Researcher: The target is the BON domain-containing protein from Vibrio parahaemolyticus: DSKITTIVKTRLLMDTNVSGTDIDVTTENKTVTLTGKVNSDAEHDLALSIANNTNDVNKVVDKIEVVQ

The starting antibody Fv, with each chain numbered sequentially, is: VH: QVQLVQSGAEVKKPGASVKVSCKASGYTFTKYAINWVRQAPGQGLEWMGLIFPSDGDINYAQKLQGRVTMTTDTSTSTAYMELRSLRSDDTAVYYCARIYKADGSSYWGQGTLVTVSS VL: DIQMTQSPSSLSASVGDRVTITCKASQNILNYLGWYQQKPGKAPKRLIYSASSLDSGVPSRFSGSGSGTEFTLTISNLQPEDFATYYCQQTHDLPLTFGQGTKLEIK

Predicted structure:
Amino acid sequence: DSKITTIVKTRLLMDTNVSGTDIDVTTENKTVTLTGKVNSDAEHDLALSIANNTNDVNKVVDKIEVVQ
Amino acid sequence: QVQLVQSGAEVKKPGASVKVSCKASGYTFTKYAINWVRQAPGQGLEWMGLIFPSDGDINYAQKLQGRVTMTTDTSTSTAYMELRSLRSDDTAVYYCARIYKADGSSYWGQGTLVTVSS
Amino acid sequence: DIQMTQSPSSLSASVGDRVTITCKASQNILNYLGWYQQKPGKAPKRLIYSASSLDSGVPSRFSGSGSGTEFTLTISNLQPEDFATYYCQQTHDLPLTFGQGTKLEIK
């Protein structure tokens, strides 16, 4: 689970444009929870896609808020 | 402007330890991970590990597990990499880097040469 | 660990040439691949992220393509300042492995 958390966090920083917001990533029993704020629906969708496409992730819990 | 400034070159004996510092400025230190990468003379780049200053989350390259410790001090915006039980094949330039996708930029420290010789 | 294999290990080319460097991953890494340029005595500089996206300030003569397991970096209209060593790095899985490098020499 900690390795899953680290790779999701790394991908969010290296592969998405989320520089104006913080996303907190936690993982328990291969379930990733994304919490935080993003500036657009596109950023929101991208964050979920990154977590869902990470190896060994069974479920993604979306707690991201889109702010303007 | 983003800067990563590393500590100076070091010469060590086998069996010793080295601790390299990387002071960040020009951005919110806790928003981005710090990667450590080394390069032996005439060789390619080797990823050593990364640390997230916000929560201390770490991942080390398996080859270095047990010999490396990465830490941060958020009050000084400084990352540290300590390598213990040094061997001659640890001779390398050690880089810290903030690699960030969002604005299409990457930022690297100037490198720290660590020479391990008897 | 995901192994990244570059080819060729080195090449020579002339100013104005078009060159292509290949990077192969040992498993599917989607588009999570970056390209780096390193000049002697300097820190590496990222050129390409997400396989094909140009970093800020990188000349448009650099381009990246590929997905899955095979990726290419293409340099068109080669300039003297492009003499360097080039590395790919995958960011799909930890550890974030680099290719072994490709040294580009100008004739």

Modeller: All structures and binding effects here are computed predictions, not measurements.

Researcher: The first mutant has heavy Y32A and F52W. Y32 grazes target L13, and F52 lies against target K9. Does it bind more strongly than the starting design?

Modeller: No, predicted binding weakens, and no reliable pose emerges. Tryptophan may be too bulky beside K9, though losing the tyrosine could also matter.

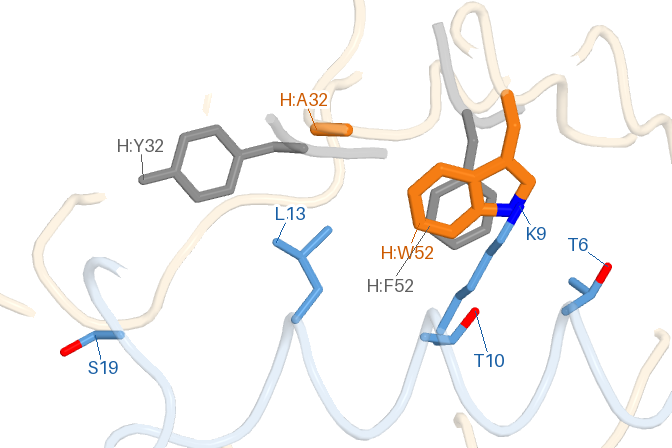
Heavy F52W and Y32A near target K9, T10 and L13, with old side chains gray, new ones orange and target residues blue. In every panel, a dashed line is a polar contact in that particular model; the text goes by what most predictions agree on, which may be fewer bonds.

Researcher: Heavy K31 brushes target L13, S19, T21 and D22. Heavy D57 hydrogen-bonds and packs with target T6 and forms a salt bridge with K9. Are K31G and D57R a gain, a loss or neutral?

Modeller: A predicted loss, with the pose uncertain. Arginine puts a positive charge where an acid paired with K9, which is probably unfavorable.

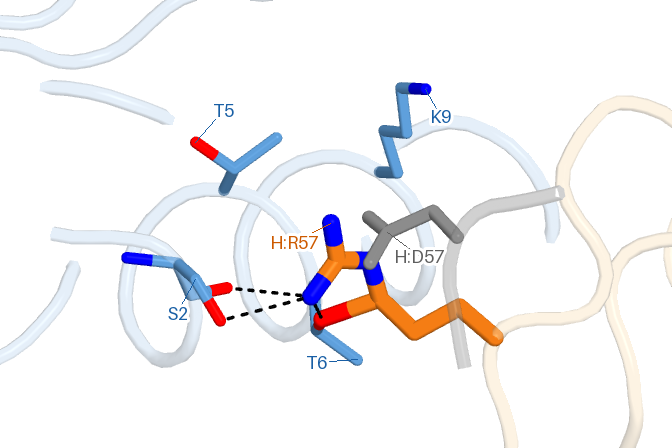
Heavy D57R beside target T6 and K9.

Researcher: Heavy Y32 skims target L13, and heavy A102 rests on target N17. With Y32F and A102G, does the binder attach better?

Modeller: No, it is expected to attach less well, and it has no dependable pose. Only a hydroxyl and a methyl are removed, although glycine might loosen CDR-H3.

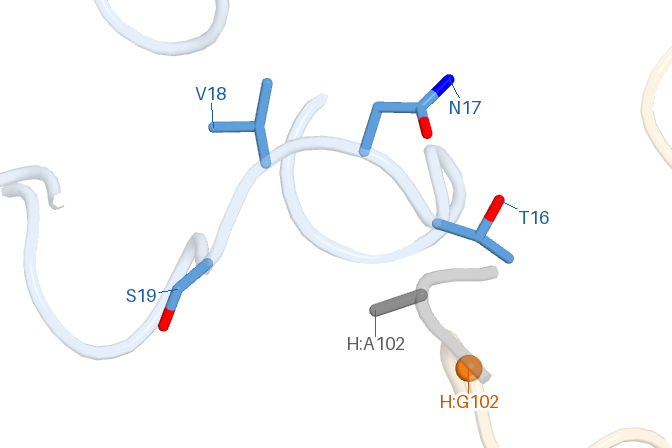
Heavy A102G by the target loop from T16 to S19.

Researcher: Heavy D57S replaces the partner of target T6 and K9, and light L30D replaces a leucine against target N53. Does affinity rise?

Modeller: No, predicted affinity falls, and the placement is unclear. Serine cannot form the salt bridge, and aspartate offers less packing surface than leucine, so either could be responsible.

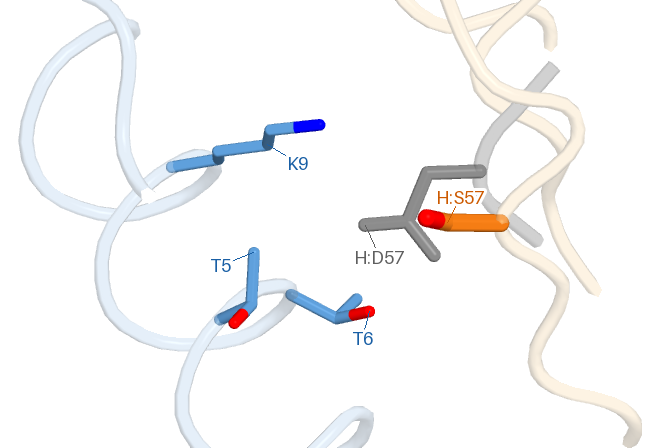
Heavy D57S near target T6 and K9.

Researcher: Light Y32 lies on target R11 and D15. Light L94 packs against target K3, T6 and I7, with a backbone hydrogen bond to K3. Do Y32Q and L94M strengthen binding?

Modeller: No, modelled binding weakens, without a trustworthy pose. Flexible methionine may fit the helix less snugly than leucine, but its effect cannot be separated from the glutamine's.

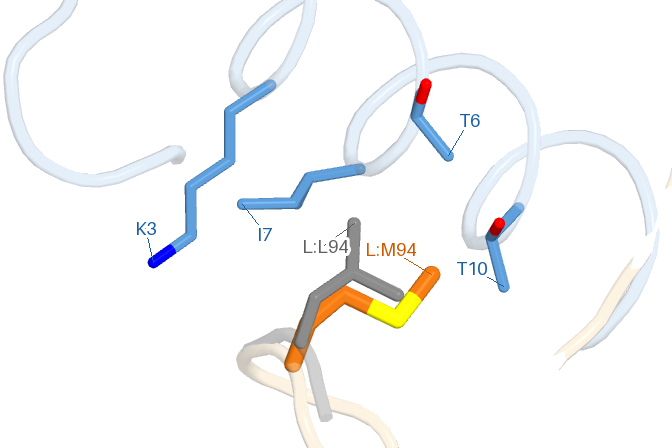
Light L94M facing target K3, T6 and I7.

Researcher: Heavy N59 only just reaches target K3 and T6, as light L96 does I7, T10 and M14. How would you label N59R with L96S?

Modeller: A computed loss, again with no settled pose. Arginine might repel K3, and serine removes hydrophobic bulk near M14. The parent is still the starting design.

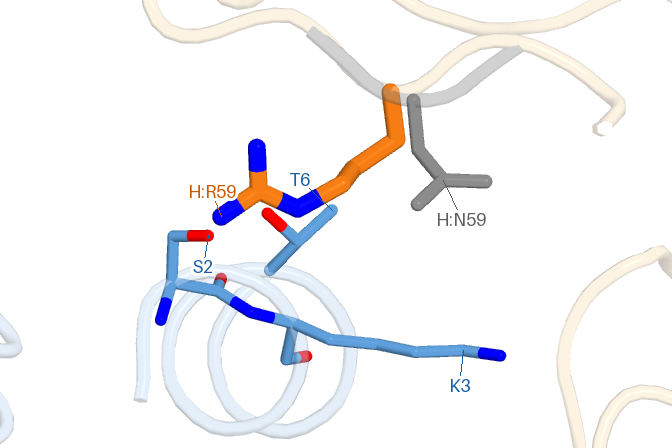
Heavy N59R near target K3 and T6, with the mutant laid onto the parent's pose.

Researcher: Heavy A33 grazes target L13, heavy I99 packs on target M14, and light framework Y49 has no steady contact. Does the binder attach better with A33L, I99P and Y49F?

Modeller: Yes, it is predicted to attach better, and this becomes the parent. L33 packs against T10 and L13, P99 covers L13 and M14, and F49 meets T16 and N17. Heavy F52 also reaches T10, and light S50 hydrogen-bonds to the target's D15 backbone, while light L94 loses its packing on K3. Fuller burial of the helix's hydrophobic face is a likely reason, though no single substitution can be credited.

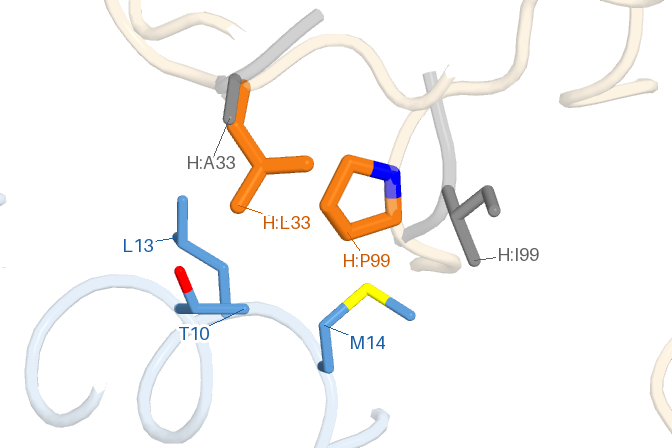
Heavy I99P and A33L against target T10, L13 and M14.

Researcher: Heavy L33 now covers target T10 and L13, heavy F52 covers K9 and T10, and heavy A102 brushes N17. Do L33D, F52T and A102V raise affinity?

Modeller: No, predicted affinity drops sharply, and no convincing pose remains. Putting a charge against L13 while removing the aromatic ring probably dismantles the hydrophobic patch.

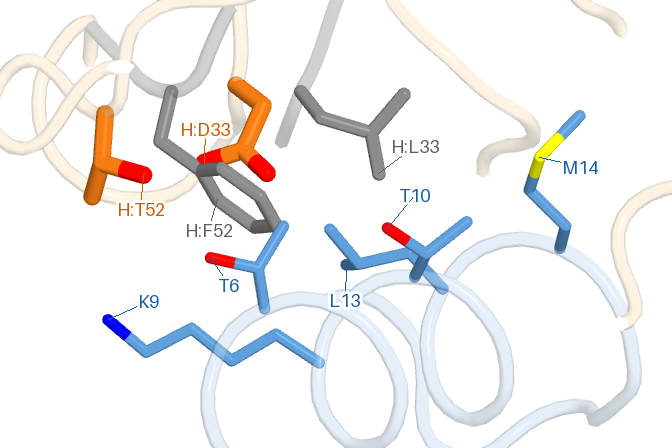
Heavy F52T and L33D by target K9, T10 and L13.

Researcher: Heavy D55 pairs with target K9, light F49 sits on target T16 and N17, and light S50 bonds to the D15 backbone. Is binding stronger with D55H, F49I and S50W?

Modeller: No, it is computed to be much weaker, with the pose unresolved. Histidine gives up the negative charge, isoleucine lacks the flat ring, and tryptophan may crowd the target loop.

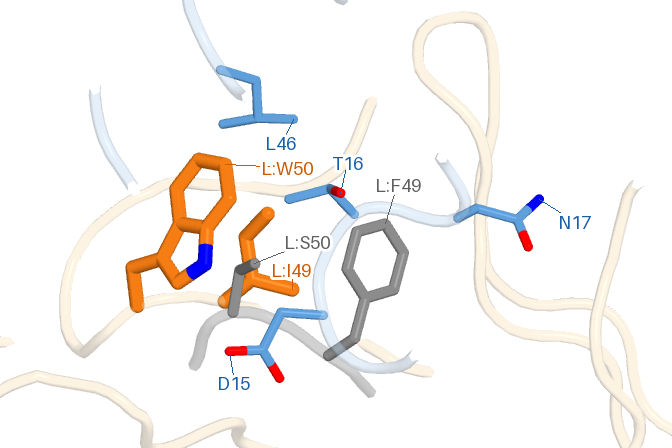
Light S50W and F49I beside target D15, T16 and N17.

Researcher: In this parent, heavy Y32 packs on target L13, and heavy Y100 skims target T16 and N17. Are Y32D and Y100D a gain, a loss or neutral?

Modeller: A large predicted gain, and both are carried forward. D32 only grazes L13, and D100 only grazes T16. Light R46 trades a hydrogen bond to the target's M14 backbone for one to T16. Heavy D57 stops packing on T6, and light Y32 on D15. These contacts do not explain so large a gain.

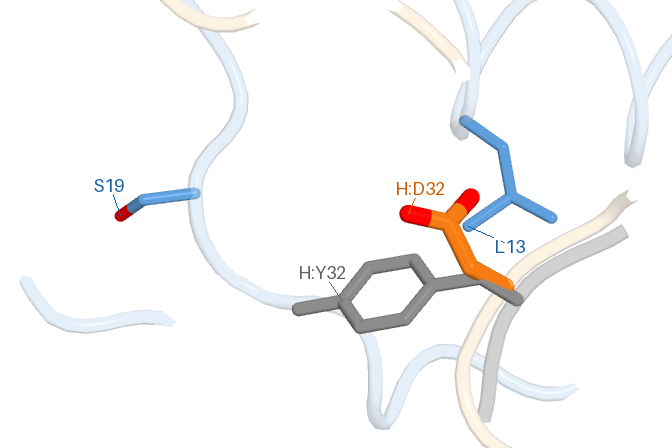
Heavy Y32D near target L13 and S19.

Researcher: Heavy L50 now rests on target T10, and light L96 on T10 and M14. After L50I and L96D, does the binder attach better?

Modeller: No, far less well in the prediction. The pose shifts, I50 and heavy F52 slide from T10 to T6, and D96 has no steady contact. New hydrogen bonds form to target R11 and the L13 backbone, but heavy D57 loses its bond to T6 and heavy P99 leaves L13. Aspartate probably suits the nonpolar surface of M14 poorly.

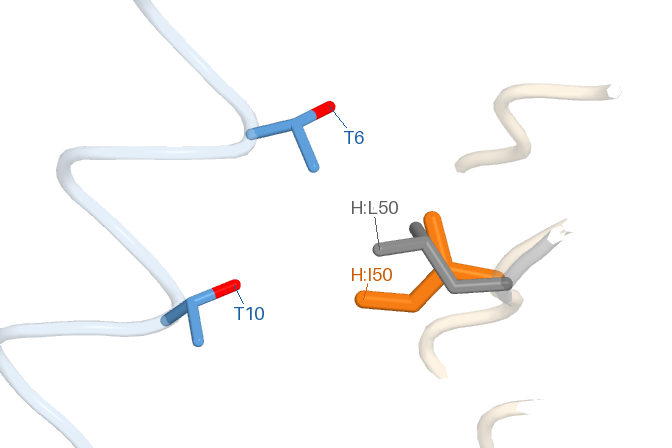
Heavy L50I near target T6 and T10, with the parent laid onto the mutant's pose.

Researcher: Light L94 packs on target T6 and I7, and light L96 on T10 and M14. Do L94Q and L96G improve affinity?

Modeller: No, expected affinity is much lower. Q94 keeps the packing and hydrogen-bonds to T6 and, through its backbone, to K3. But G96 makes no lasting contact, heavy L50 and F52 leave T10, and heavy D57 loses its bond to T6. The new polar contacts apparently cannot offset the gap left at 96.

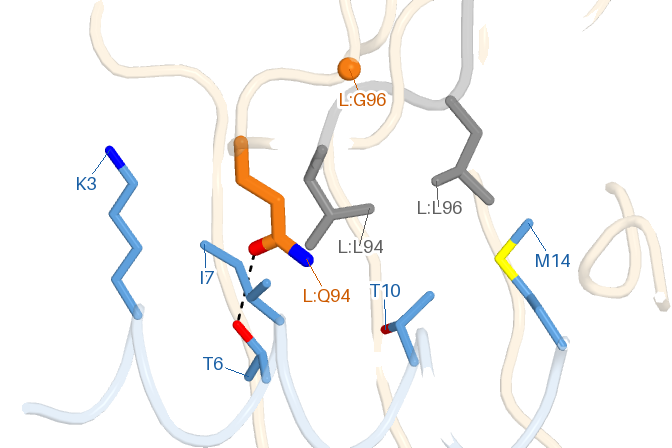
Light L94Q and L96G along target T6, I7, T10 and M14.

Researcher: Heavy F52 spans target K9, T10 and L13, and light L30 touches target N53. Do F52S and L30I give stronger binding?

Modeller: No, modelled binding weakens greatly. I30 still meets N53, but S52 hardly reaches K9. The pose moves, the light chain picks up contacts, and heavy D57 loses both T6 and K9. The ring seems to help seat the heavy chain on the helix.

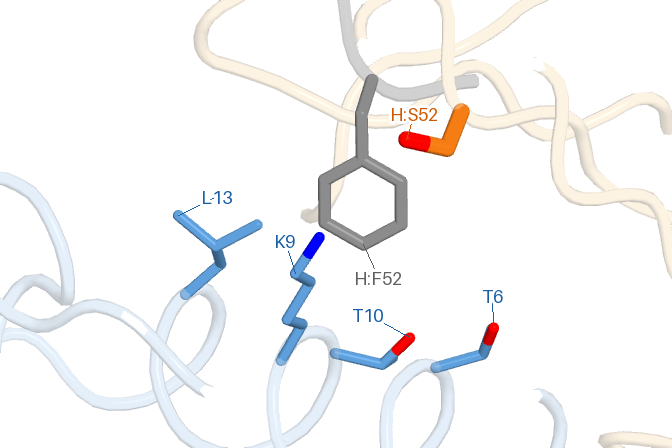
Heavy F52S facing target K9, T10 and L13.

Researcher: Heavy D55A replaces a salt-bridge partner of target K9, and light L96I alters the side chain on target T10 and M14. Which label fits?

Modeller: A large computed loss. A55 has no steady contact, I96 merely brushes M14, and both heavy D57's hydrogen bond and light L94's packing with T6 disappear. The missing charge may be enough, but isoleucine's reduced contact suggests that shape matters at 96 too.

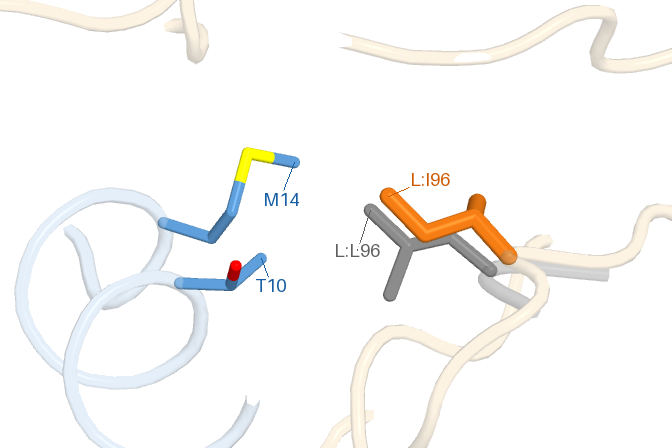
Light L96I near target T10 and M14.

Researcher: Light Q27 has no steady target contact, while light L94 lies on target T6 and I7. Does the binder attach better with Q27W and L94V?

Modeller: No, it is predicted to attach less well. Neither new residue holds a contact. Despite new contacts around target L13, M14 and T21, heavy L50 and F52 leave T10 and heavy D57's salt bridge breaks. Valine is probably too short to reach the helix.

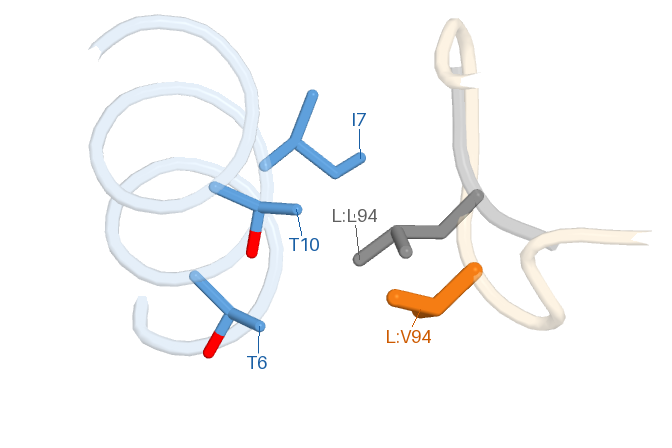
Light L94V opposite target T6 and I7.

Researcher: Heavy K31 forms a salt bridge with target D22 in this parent, and heavy F52 covers K9, T10 and L13. Do K31R and F52N increase affinity?

Modeller: No, predicted affinity falls steeply. R31 hydrogen-bonds to the backbone of target G20 and T21 and packs on D22 without the salt bridge. N52 scarcely touches K9, and heavy D57's salt bridge goes too. As with serine, a small polar residue seems unable to replace the ring.

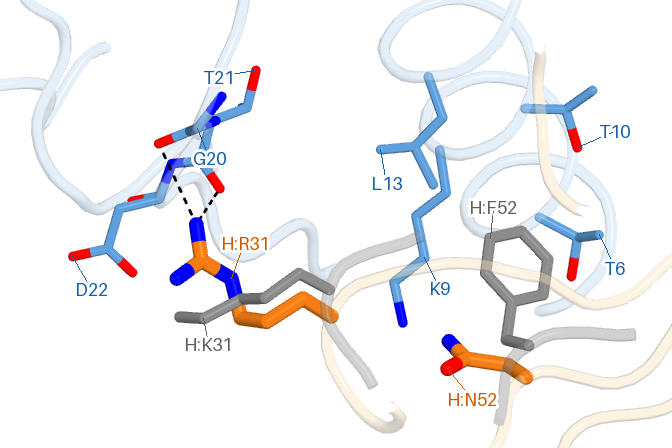
Heavy K31R and F52N near target K9, T10, L13 and G20 to D22.

Researcher: Heavy K101 grazes target L13 and T16. Light H92 packs on target R11 and hydrogen-bonds to it through both backbone and side chain. Do K101T and H92S strengthen binding?

Modeller: No, computed binding weakens. T101 skims T16 and S19. S92 keeps the hydrogen bonds, and light D93 gains a salt bridge with R11, but the packing at 92 is lost, as is that of heavy L50 on T10 and light L94 on I7. Covering R11 may matter more than bonding to it.

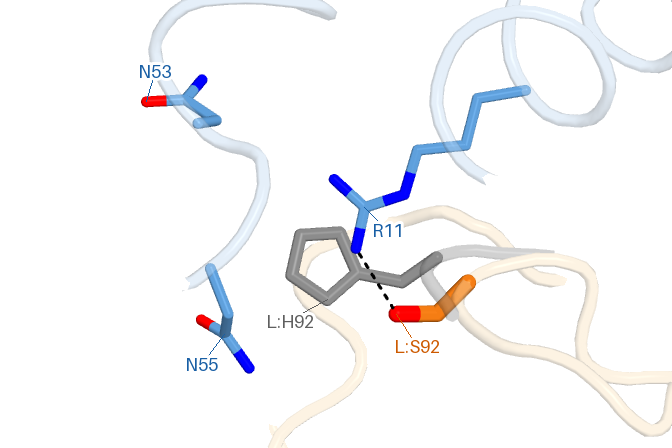
Light H92S beside target R11, N53 and N55.

Researcher: Light Y32 now only brushes target R11, D15, L46, I50 and N53, and light H92 bonds and packs with R11. Are Y32N and H92F a gain, a loss or neutral?

Modeller: A predicted gain, and both are kept. N32 just grazes R11, while F92 gives up the hydrogen bonds and packs against R11 and N53. That fits a preference for packing here, although the smaller residue at 32 may contribute.

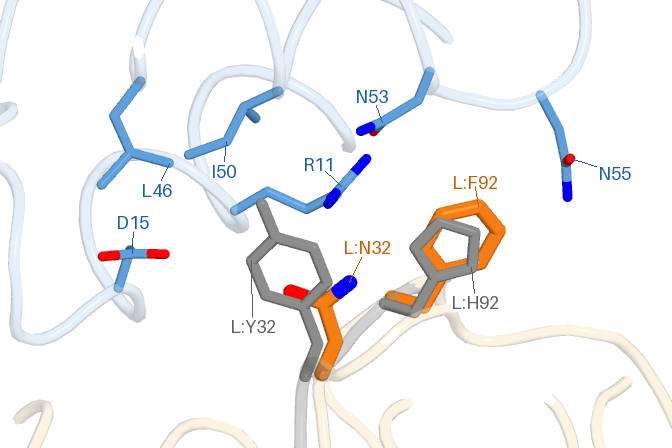
Light H92F and Y32N near target R11, D15 and N53.

Researcher: Which design is best overall?

Modeller: That last mutant, which has a confidently modelled interface and is predicted to bind far better than the start. It carries heavy Y32D, A33L, I99P and Y100D, with light Y32N, Y49F and H92F: VH: QVQLVQSGAEVKKPGASVKVSCKASGYTFTKDLINWVRQAPGQGLEWMGLIFPSDGDINYAQKLQGRVTMTTDTSTSTAYMELRSLRSDDTAVYYCARPDKADGSSYWGQGTLVTVSS VL: DIQMTQSPSSLSASVGDRVTITCKASQNILNNLGWYQQKPGKAPKRLIFSASSLDSGVPSRFSGSGSGTEFTLTISNLQPEDFATYYCQQTFDLPLTFGQGTKLEIK

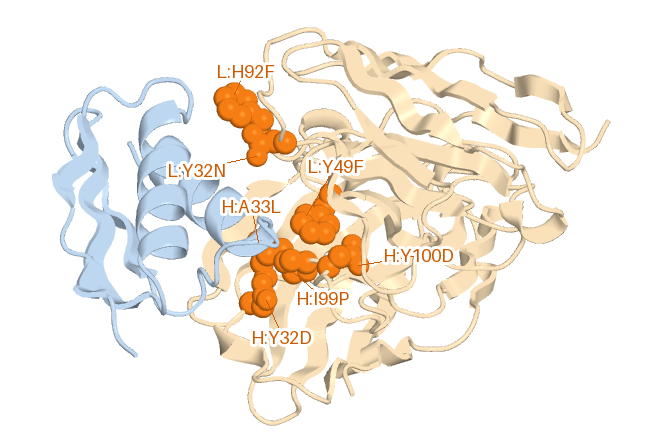
The whole final complex, with the target pale blue, the binder pale orange and side chains that differ from the start as orange spheres.

Researcher: What does this target want from a binder?

Modeller: The predictions favor close nonpolar packing on the target's helical T10, L13 and M14, supplied by heavy L33, L50, F52 and P99 and light L96. Light L94 extends that cover to T6 and I7, and aromatic light F92 lies over R11 and N53.

Around this core they favor matched charges, with heavy D55 and D57 at target K9 and heavy K31 at target D22. Light R46 and F49 meet target T16, and light D93 hydrogen-bonds to N55. The aspartates at heavy 32 and 100 are favored as a pair, for unclear reasons.

They argue against removing the acids at K9, putting charges into the core, replacing heavy F52, or shortening or reshaping light L94 and L96, even when new hydrogen bonds appear. Because every mutant combines substitutions, these preferences for single positions remain inferences.